Q: The target is an enamine/imine deaminase, with this sequence: MTVTHHDSNARMSQITVHNGTVYLAGQVPSDPSADMRGQTEQVLARIDDLLARAGTSKAQLIAAQIWVTSMAEFDQMNAAWDSWVVPGRPPVRAAVEAKLAKPEWKVEIMVTAALPEG

The starting binder is a nanobody, numbered sequentially along its chain: QVQLQESGGGLVQPGGSLRLSCAASGFTIEDYTSYWVRQAPEKGLEWVSTIFEGGGRTYYKESVKGRFTVSRDNAKNTLYLQMNSLKPEDAAQYYCATVDTEDYEYYETYRGQGTQVTVSS

Predicted starting complex, target first:
């Protein structure tokens, strides 16, 4: 099966698809002046947009990797996540502390999802 | 030169409406994620709404859902914020901004100089 690439520049793609699986690049907040909850909401909104472009949705999530810059704010991240995830269809998830590429980013989330059966 | 210029602010009574404009020059606004933020004198910057590049899905802060609408006119290279049912707590300096987060090594945010919205009884 061929890997397809979407929304690409010279360095990376925002979306790749292989064997019915959609991979998104890690997503960061559009407005980093928001608190952890607000940054997470923006990241999750971007994920919704990219999954829709790929022809799938968060109901098809397989896996999520979450990086936060402070575990002290973990509950704020989870407040946004818990409000967003589809009841009964949560992905596998890891959430860890890490320094991100920009100091103002509090959160980055990378997901994979399945394409609907065609 | 890359520029964003907001306009359309002013004084309005509670319950009134305003339409803010954000004219972009030096780049194609459709290619970037765009958003509105606001700042009241006693508060930090507050995210208001986002419109994503391309197809333009929109997202809103809960307190403005149903009252505010963000949109983009690609032919005029202009972002809009239609604000209905304005409340005193909506009074702020409003800024439009664009961002490209697809390249971790090169991350640029462009923001205008703002336009004032005043809501007075």
């Amino acid at each position: 099966m061929t890997v397809t690439h979407h929304d690409s520049n010279a360095r990376m793609s925002q979306i790749t698809v292989h064997n019915g699986t959609v991979y998104l690049a890690g997503q960061v907040p559009s407005d980093p002046s928001a608190d952890m909850r607000g940054q997470t909401e923006q990241v999750l909104a971007r994920i919704d947009d990219l999954l829709a472009r790929a022809g799938t949705s968060k109901a098809q999530l397989i896996a999520a990797q979450i990086w936060v810059t402070s575990m002290a704010e973990f509950d704020q991240m989870n407040a946004a996540w818990d409000s967003w995830v589809v009841p009964g269809r949560p992905p596998v998830r890891a959430a860890v502390e890490a320094k991100l590429a920009k100091p103002e980013w509090k959160v980055e989330i990378m997901v994979t999802a399945a394409l609907p059966e065609g | 030169q890359v520029q964003l210029q907001e306009s359309g602010g002013g004084l309005v009574q509670p319950g009134g409406s305003l339409r803010l404009s954000c004219a972009a020059s030096g780049f194609t606004i459709e290619d970037y994620t765009s958003y509105w933020v606001r700042q009241a004198p006693e508060k930090g910057l507050e995210w208001v709404s986002t419109i994503f590049e391309g197809g333009g899905r929109t997202y809103y802060k809960e307190s403005v859902k149903g009252r505010f609408t963000v949109s983009r006119d690609n032919a005029k290279n202009t972002l809009y914020l239609q604000m209905n049912s304005l409340k005193p707590e909506d009074a702020a300096q409003y800024y439009c901004a664009t961002v490209d987060t697809e390249d971790y090594e090169y991350y640029e945010t462009y923001r205008g100089q703002g336009t004032q919205v005043t809501v007075s009884s």

Where do they meet?

A: The binder's CDR2 lies against a target helix bearing Ala45, Arg46, Asp49 and Arg53. CDR1 reaches the target loop around Ser30 and Asp31, and CDR3 extends to the target's Arg11, Met12, Lys102 and Trp105. Every structure and binding outcome here is computed rather than measured.

Q: With that design as the reference, what does Thr101Gly in CDR3 do?

A: It is predicted to be very damaging. Thr101 only grazes the target's Arg46, so contacts hardly explain why the variant has no reliable pose. Glycine may make the loop too flexible.

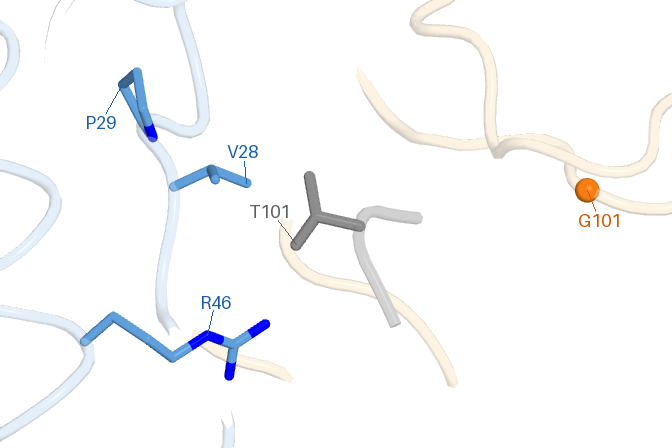
Thr101Gly laid onto the earlier pose near target Val28, Pro29 and Arg46, with the old side chain gray, the new residue orange and the target's residues blue. Dashes in these pictures mark polar contacts in a single prediction; the discussion ignores those that don't recur across predictions.

Q: And Arg57Lys, in CDR2?

A: That ranks worse. Arg57 rests against the target's Asp49 and forms a salt bridge with it, whereas the lysine variant cannot be placed confidently. Positive charge alone apparently does not replace arginine's broad, flat end.

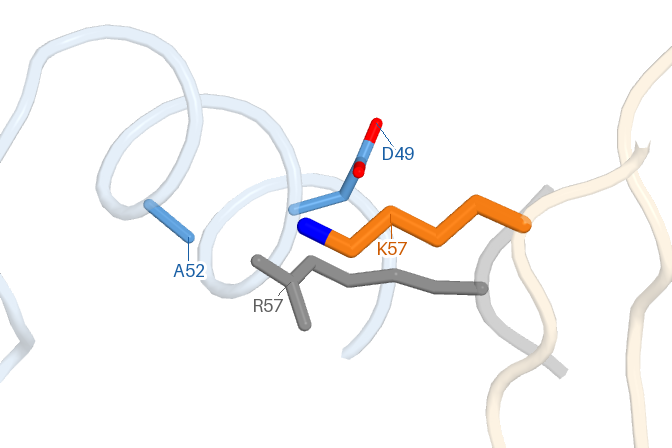
Arg57Lys beside target Asp49 and Ala52.

Q: What about Phe52Asp, in the same loop?

A: The modelled interaction gets much weaker. Phe52 lies across the target's Ala45, Arg46 and Asp49, and no clear pose remains with aspartate. The likely costs are lost ring packing and a negative charge near Asp49.

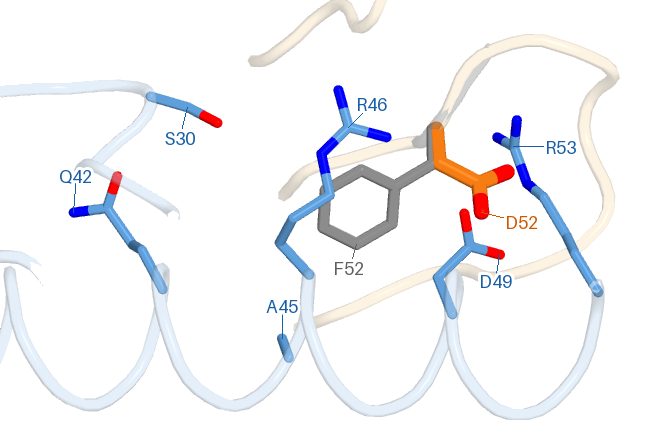
Phe52Asp laid onto the earlier pose, by target Ala45, Arg46 and Asp49.

Q: How does Tyr107Phe in CDR3 fare?

A: It is predicted to bind more weakly, with an uncertain pose. Tyr107 leans on the target's Trp105 and hydrogen bonds through its backbone to target Lys102. Neither contact obviously needs the hydroxyl, so the loss is unexplained.

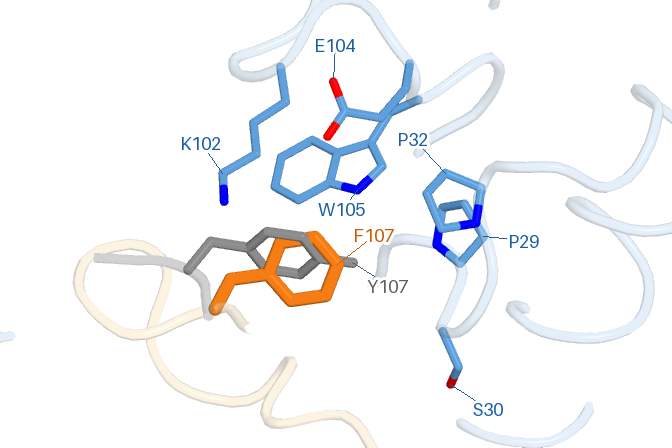
Tyr107Phe near target Lys102 and Trp105.

Q: What happens with Arg57Gly/Glu108Lys, spanning CDR2 and CDR3?

A: The pair ranks better and becomes the reference. The salt bridge to target Asp49 gives way to a hydrogen bond from the backbone of Gly57, and the binder's Tyr35 gains a hydrogen bond to target Asp31. Binder position 108 has no lasting contact before or after. Glycine may let CDR2 settle against the helix, but neither substitution can be credited alone.

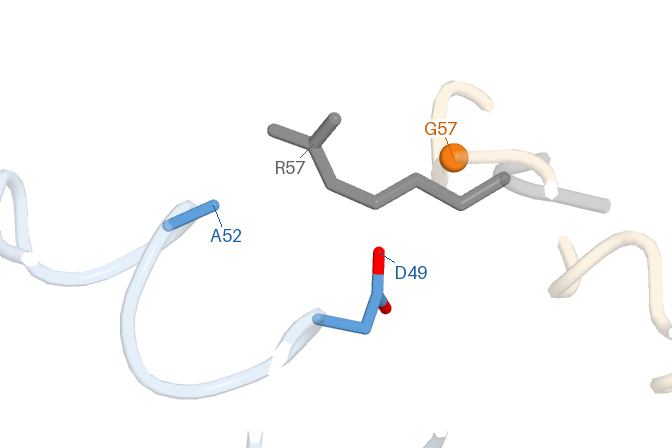
Arg57Gly beside target Asp49 and Ala52.

Q: From there, what does Gly57Arg/Thr101Tyr do?

A: It is predicted to be tolerated, ranking about level, so the reference stays. Arg57 regains its bridge to target Asp49 and touches Ala52 and Arg53, though the latter shares its charge. Tyr101 hydrogen bonds to target Ser30 and rests on Arg46, while the binder's Thr33 loses its hydrogen bond to Arg46. Gains and costs may cancel.

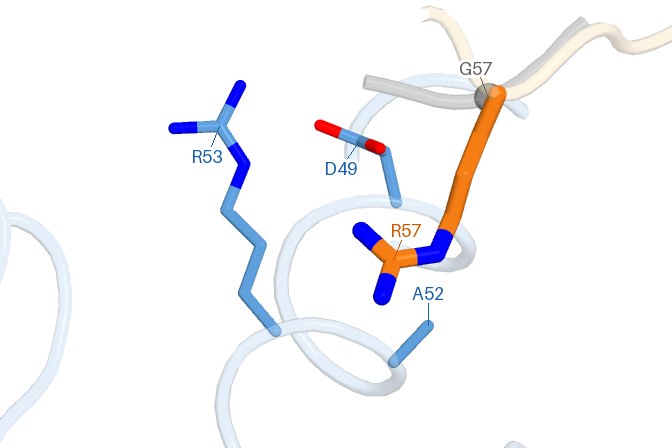
Gly57Arg among target Asp49, Ala52 and Arg53.

Q: And Glu53Asp/Gly57His, both in CDR2?

A: This round ranks far worse, with no dependable pose. Glu53 forms salt bridges with the target's Arg46 and Arg53, which a shorter aspartate may struggle to span. Histidine could also disturb the backbone bond from position 57 to target Asp49.

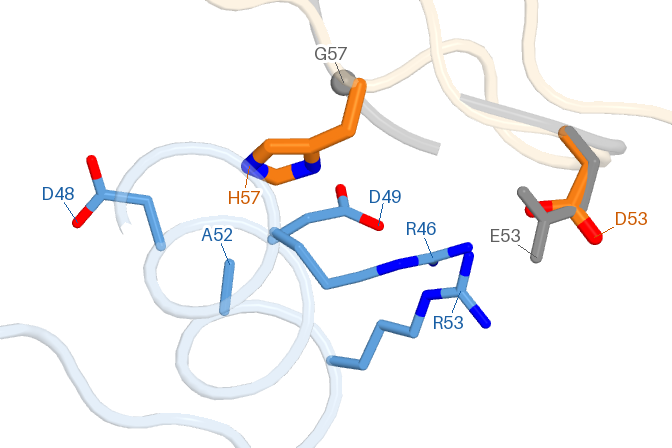
Glu53Asp/Gly57His laid onto the earlier pose, facing target Arg46, Asp49 and Arg53.

Q: What of Gly56Arg/Val99Ser, in CDR2 and CDR3?

A: Predicted binding is much weaker. Gly56 only brushes target Asp49, as Val99 does target Ser30, and the variant's placement is unresolved. Such light contacts explain little; the substitutions may alter loop shape.

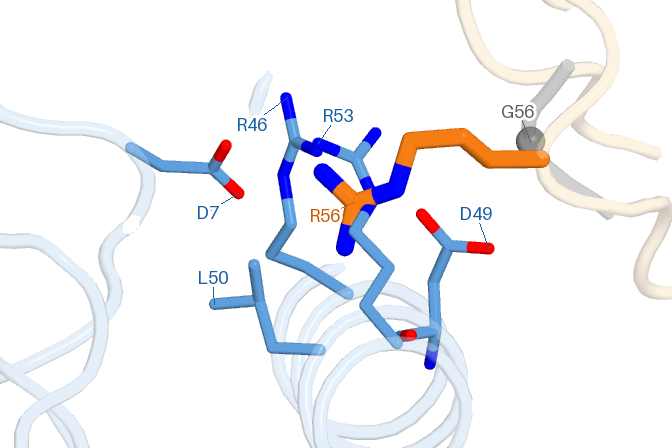
Gly56Arg laid onto the earlier pose, near target Arg46, Asp49 and Arg53.

Q: How about Phe52Tyr/Thr58Ala in CDR2?

A: Together they are predicted to be very damaging, leaving no convincing pose. Tyrosine adds a hydroxyl where Phe52 fits against the target helix, perhaps without room for it. Thr58 has no steady target contact but could support the loop.

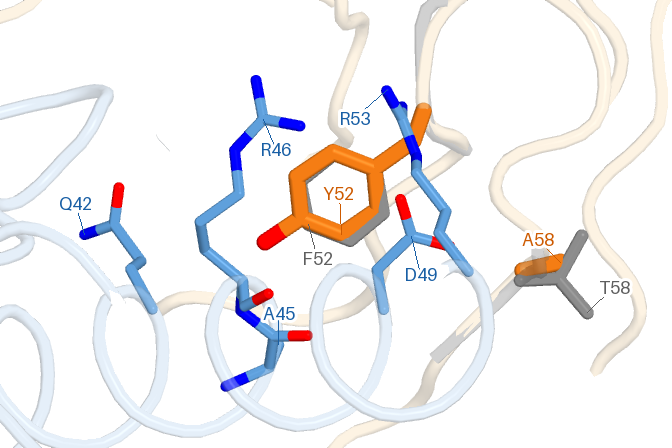
Phe52Tyr/Thr58Ala laid onto the earlier pose, by target Ala45, Arg46 and Asp49.

Q: And Phe52Gln on its own?

A: It ranks far worse and cannot be placed reliably. Glutamine is neutral, so the earlier aspartate result probably reflects more than charge. Both lack the flat, nonpolar ring that covers target Ala45, Arg46 and Asp49.

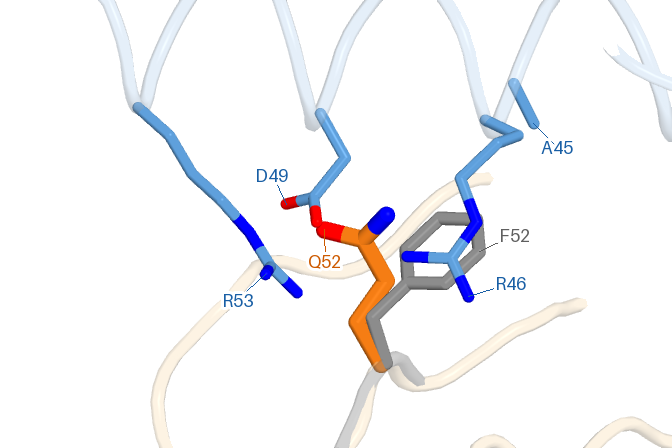
Phe52Gln laid onto the earlier pose, against target Ala45, Arg46 and Asp49.

Q: What does Phe52Tyr/Tyr104Phe give?

A: A much weaker modelled interaction, without a settled pose. Position 52 gains a hydroxyl, while CDR3's Tyr104, which sits against target Ser8, Asn9, Met12 and Gln14, loses one. Suspicion falls on Tyr52, common to two poorly ranked pairs, but neither isolates it.

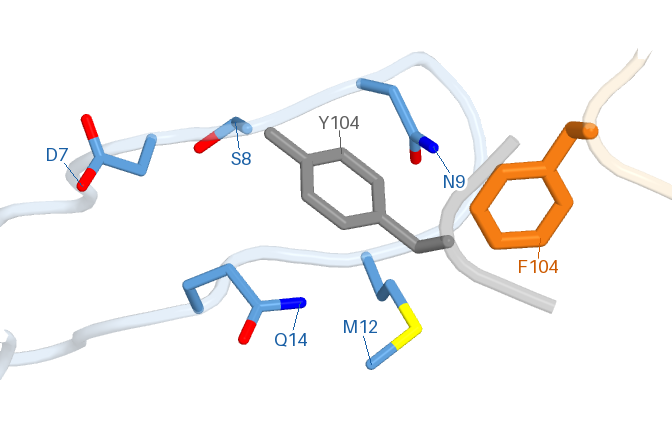
Tyr104Phe laid onto the earlier pose, near target Ser8, Asn9, Met12 and Gln14.

Q: What about Thr101Asp/Tyr107Arg, both in CDR3?

A: This is predicted to be advantageous, and both substitutions enter the reference. Asp101 hydrogen bonds to target Ser30 and lies against Arg46, whose charge plausibly suits it. Arg107 rests on target Trp105, replacing tyrosine's contacts with Val28 and Lys102. The binder's Tyr104 shifts from target Asn9 and Gln14 to Ala101 and Trp105. Meanwhile, binder Thr33 loses its bond to Arg46, and binder Glu102 comes near the target's similarly charged Asp7. Which substitution matters more is unclear.

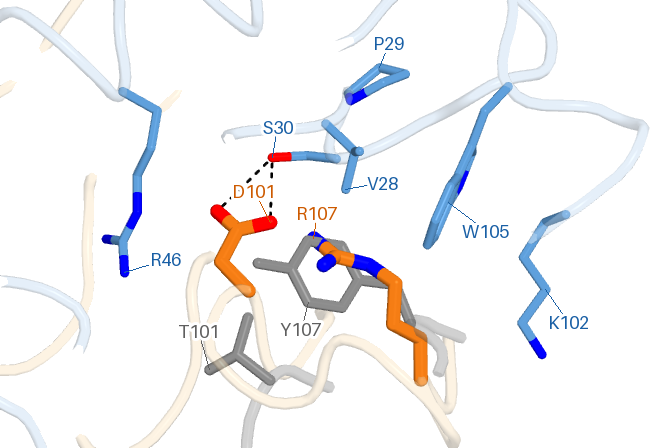
Thr101Asp/Tyr107Arg with target Ser30, Arg46, Lys102 and Trp105.

Q: And Glu53Asp/Asp101Ser?

A: The design ranks far worse. Asp53 keeps the salt bridge to target Arg53 but loses Arg46, and Ser101 holds neither target Ser30 nor Arg46. The binder's Glu105 also loses a backbone hydrogen bond to target Lys102. Loosening the hold on Arg46 from both loops probably outweighs relief of the Glu102 repulsion.

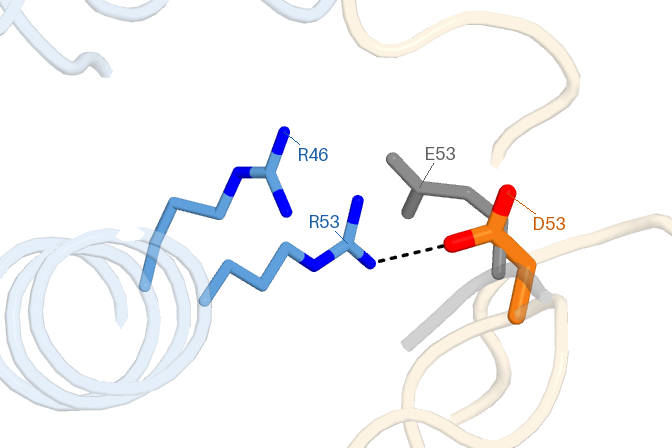
Glu53Asp with target Arg46 and Arg53.

Q: What does Glu102Asn in CDR3 do?

A: It is predicted to bind much more tightly and is carried forward. Glu102 touches target Gln14 and forms a salt bridge with Arg46, but sits near the negative Asp7. Neutral Asn102 hydrogen bonds to Arg46 instead. Removing a repulsion seems worth more here than keeping a salt bridge.

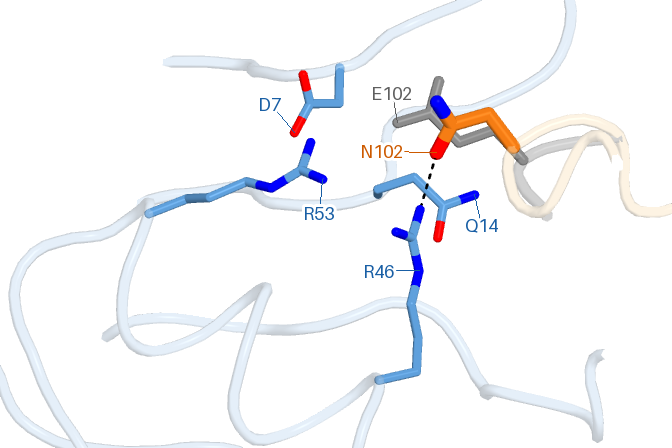
Glu102Asn among target Asp7, Gln14 and Arg46.

Q: How does Thr33His/Phe52Ile, in CDR1 and CDR2, compare?

A: The modelled interaction gets far weaker, and the pose is uncertain. Isoleucine is nonpolar, but its branched shape may not reproduce the ring's fit on the helix. Histidine also adds bulk where Thr33 just skims target Ser30 and Arg46.

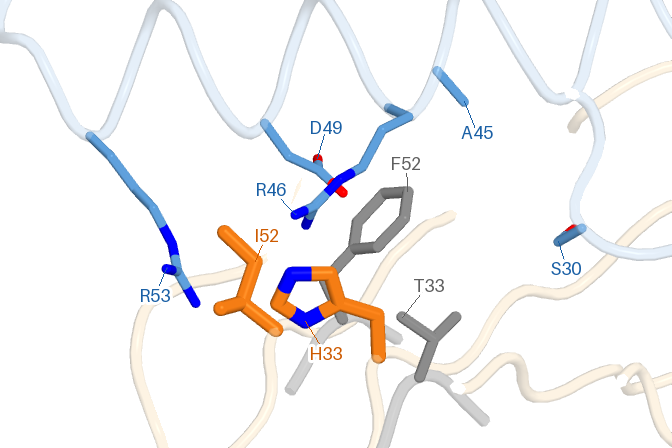
Thr33His/Phe52Ile near target Ser30, Ala45, Arg46 and Asp49.

Q: And Tyr35Arg in CDR1?

A: It ranks worse. Tyr35 lies against target Ser30 and Asp31 and hydrogen bonds to the latter. Arginine forms a salt bridge with Asp31 but gives up Ser30, and the binder's framework Trp47 loses its packing against target Glu41, Gln42 and Ala45. The new charge pair apparently cannot repay those losses.

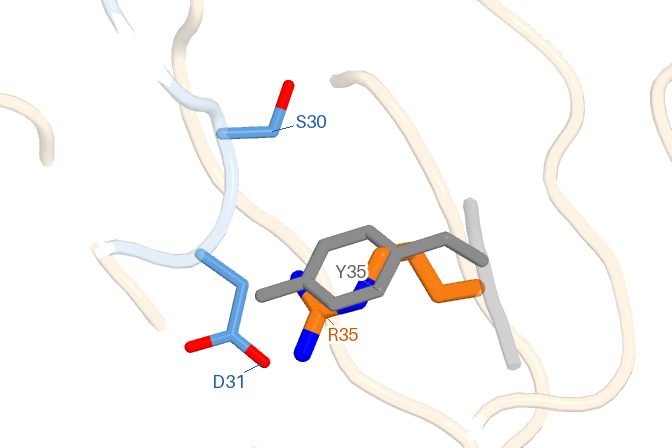
Tyr35Arg beside target Ser30 and Asp31.

Q: What about Phe52Asp/Glu53Gly?

A: The pair is predicted to be very damaging, with no trustworthy pose. It removes both the ring and the salt bridges to target Arg46 and Arg53, probably much of CDR2's grip on the helix.

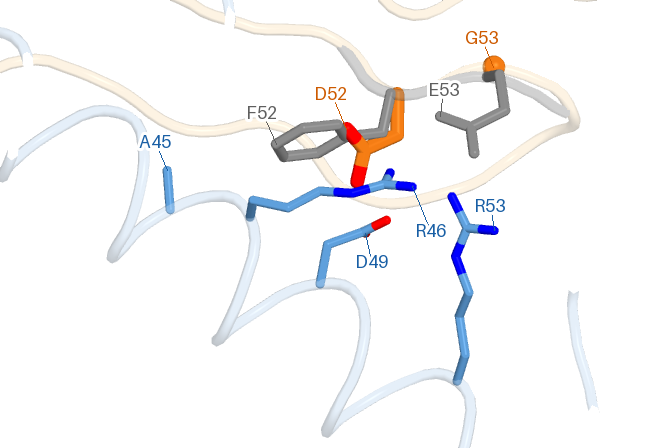
Phe52Asp/Glu53Gly laid onto the earlier pose, by target Ala45, Arg46, Asp49 and Arg53.

Q: Which design ranks best overall?

A: The one carrying Arg57Gly/Thr101Asp/Glu102Asn/Tyr107Arg/Glu108Lys, which ranks far better than the start and has a confidently predicted interface. Its sequence is: QVQLQESGGGLVQPGGSLRLSCAASGFTIEDYTSYWVRQAPEKGLEWVSTIFEGGGGTYYKESVKGRFTVSRDNAKNTLYLQMNSLKPEDAAQYYCATVDDNDYEYRKTYRGQGTQVTVSS

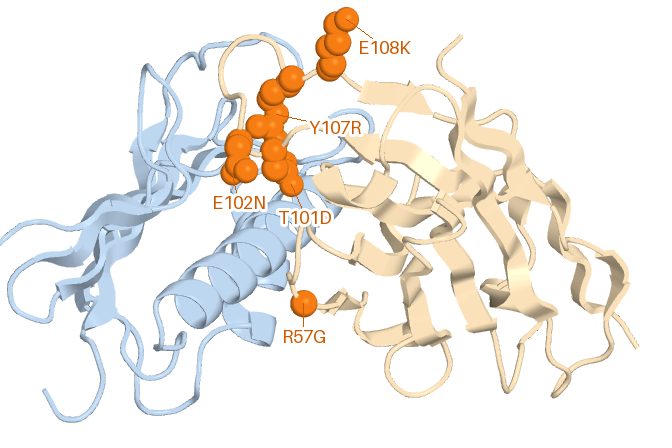
The whole final complex, with the target pale blue, the binder pale orange and side chains that differ from the start as orange spheres.

Q: So what does this target want from a binder?

A: The predictions favor a close fit to its helix, with phenylalanine at binder position 52 and a glutamate at 53 long enough to reach both target arginines. They favor surrounding target Arg46 with polar partners, including Asp101 and especially a neutral Asn102, which avoids repelling target Asp7. Gly57 with Lys108, and Asp101 with Arg107, are supported only as pairs.

Around that core, the binder's aromatic Tyr35, Trp47, Tyr59 and Tyr104 supply packing, while its Lys61, Glu105 and Arg111 pair with target Glu41, Arg11 and Asp31, respectively. The predictions argue against replacing Phe52, putting glycine at 101 or trading Tyr35's packing for a salt bridge. Shortening Glu53 also looks unfavorable, though that evidence comes from paired substitutions.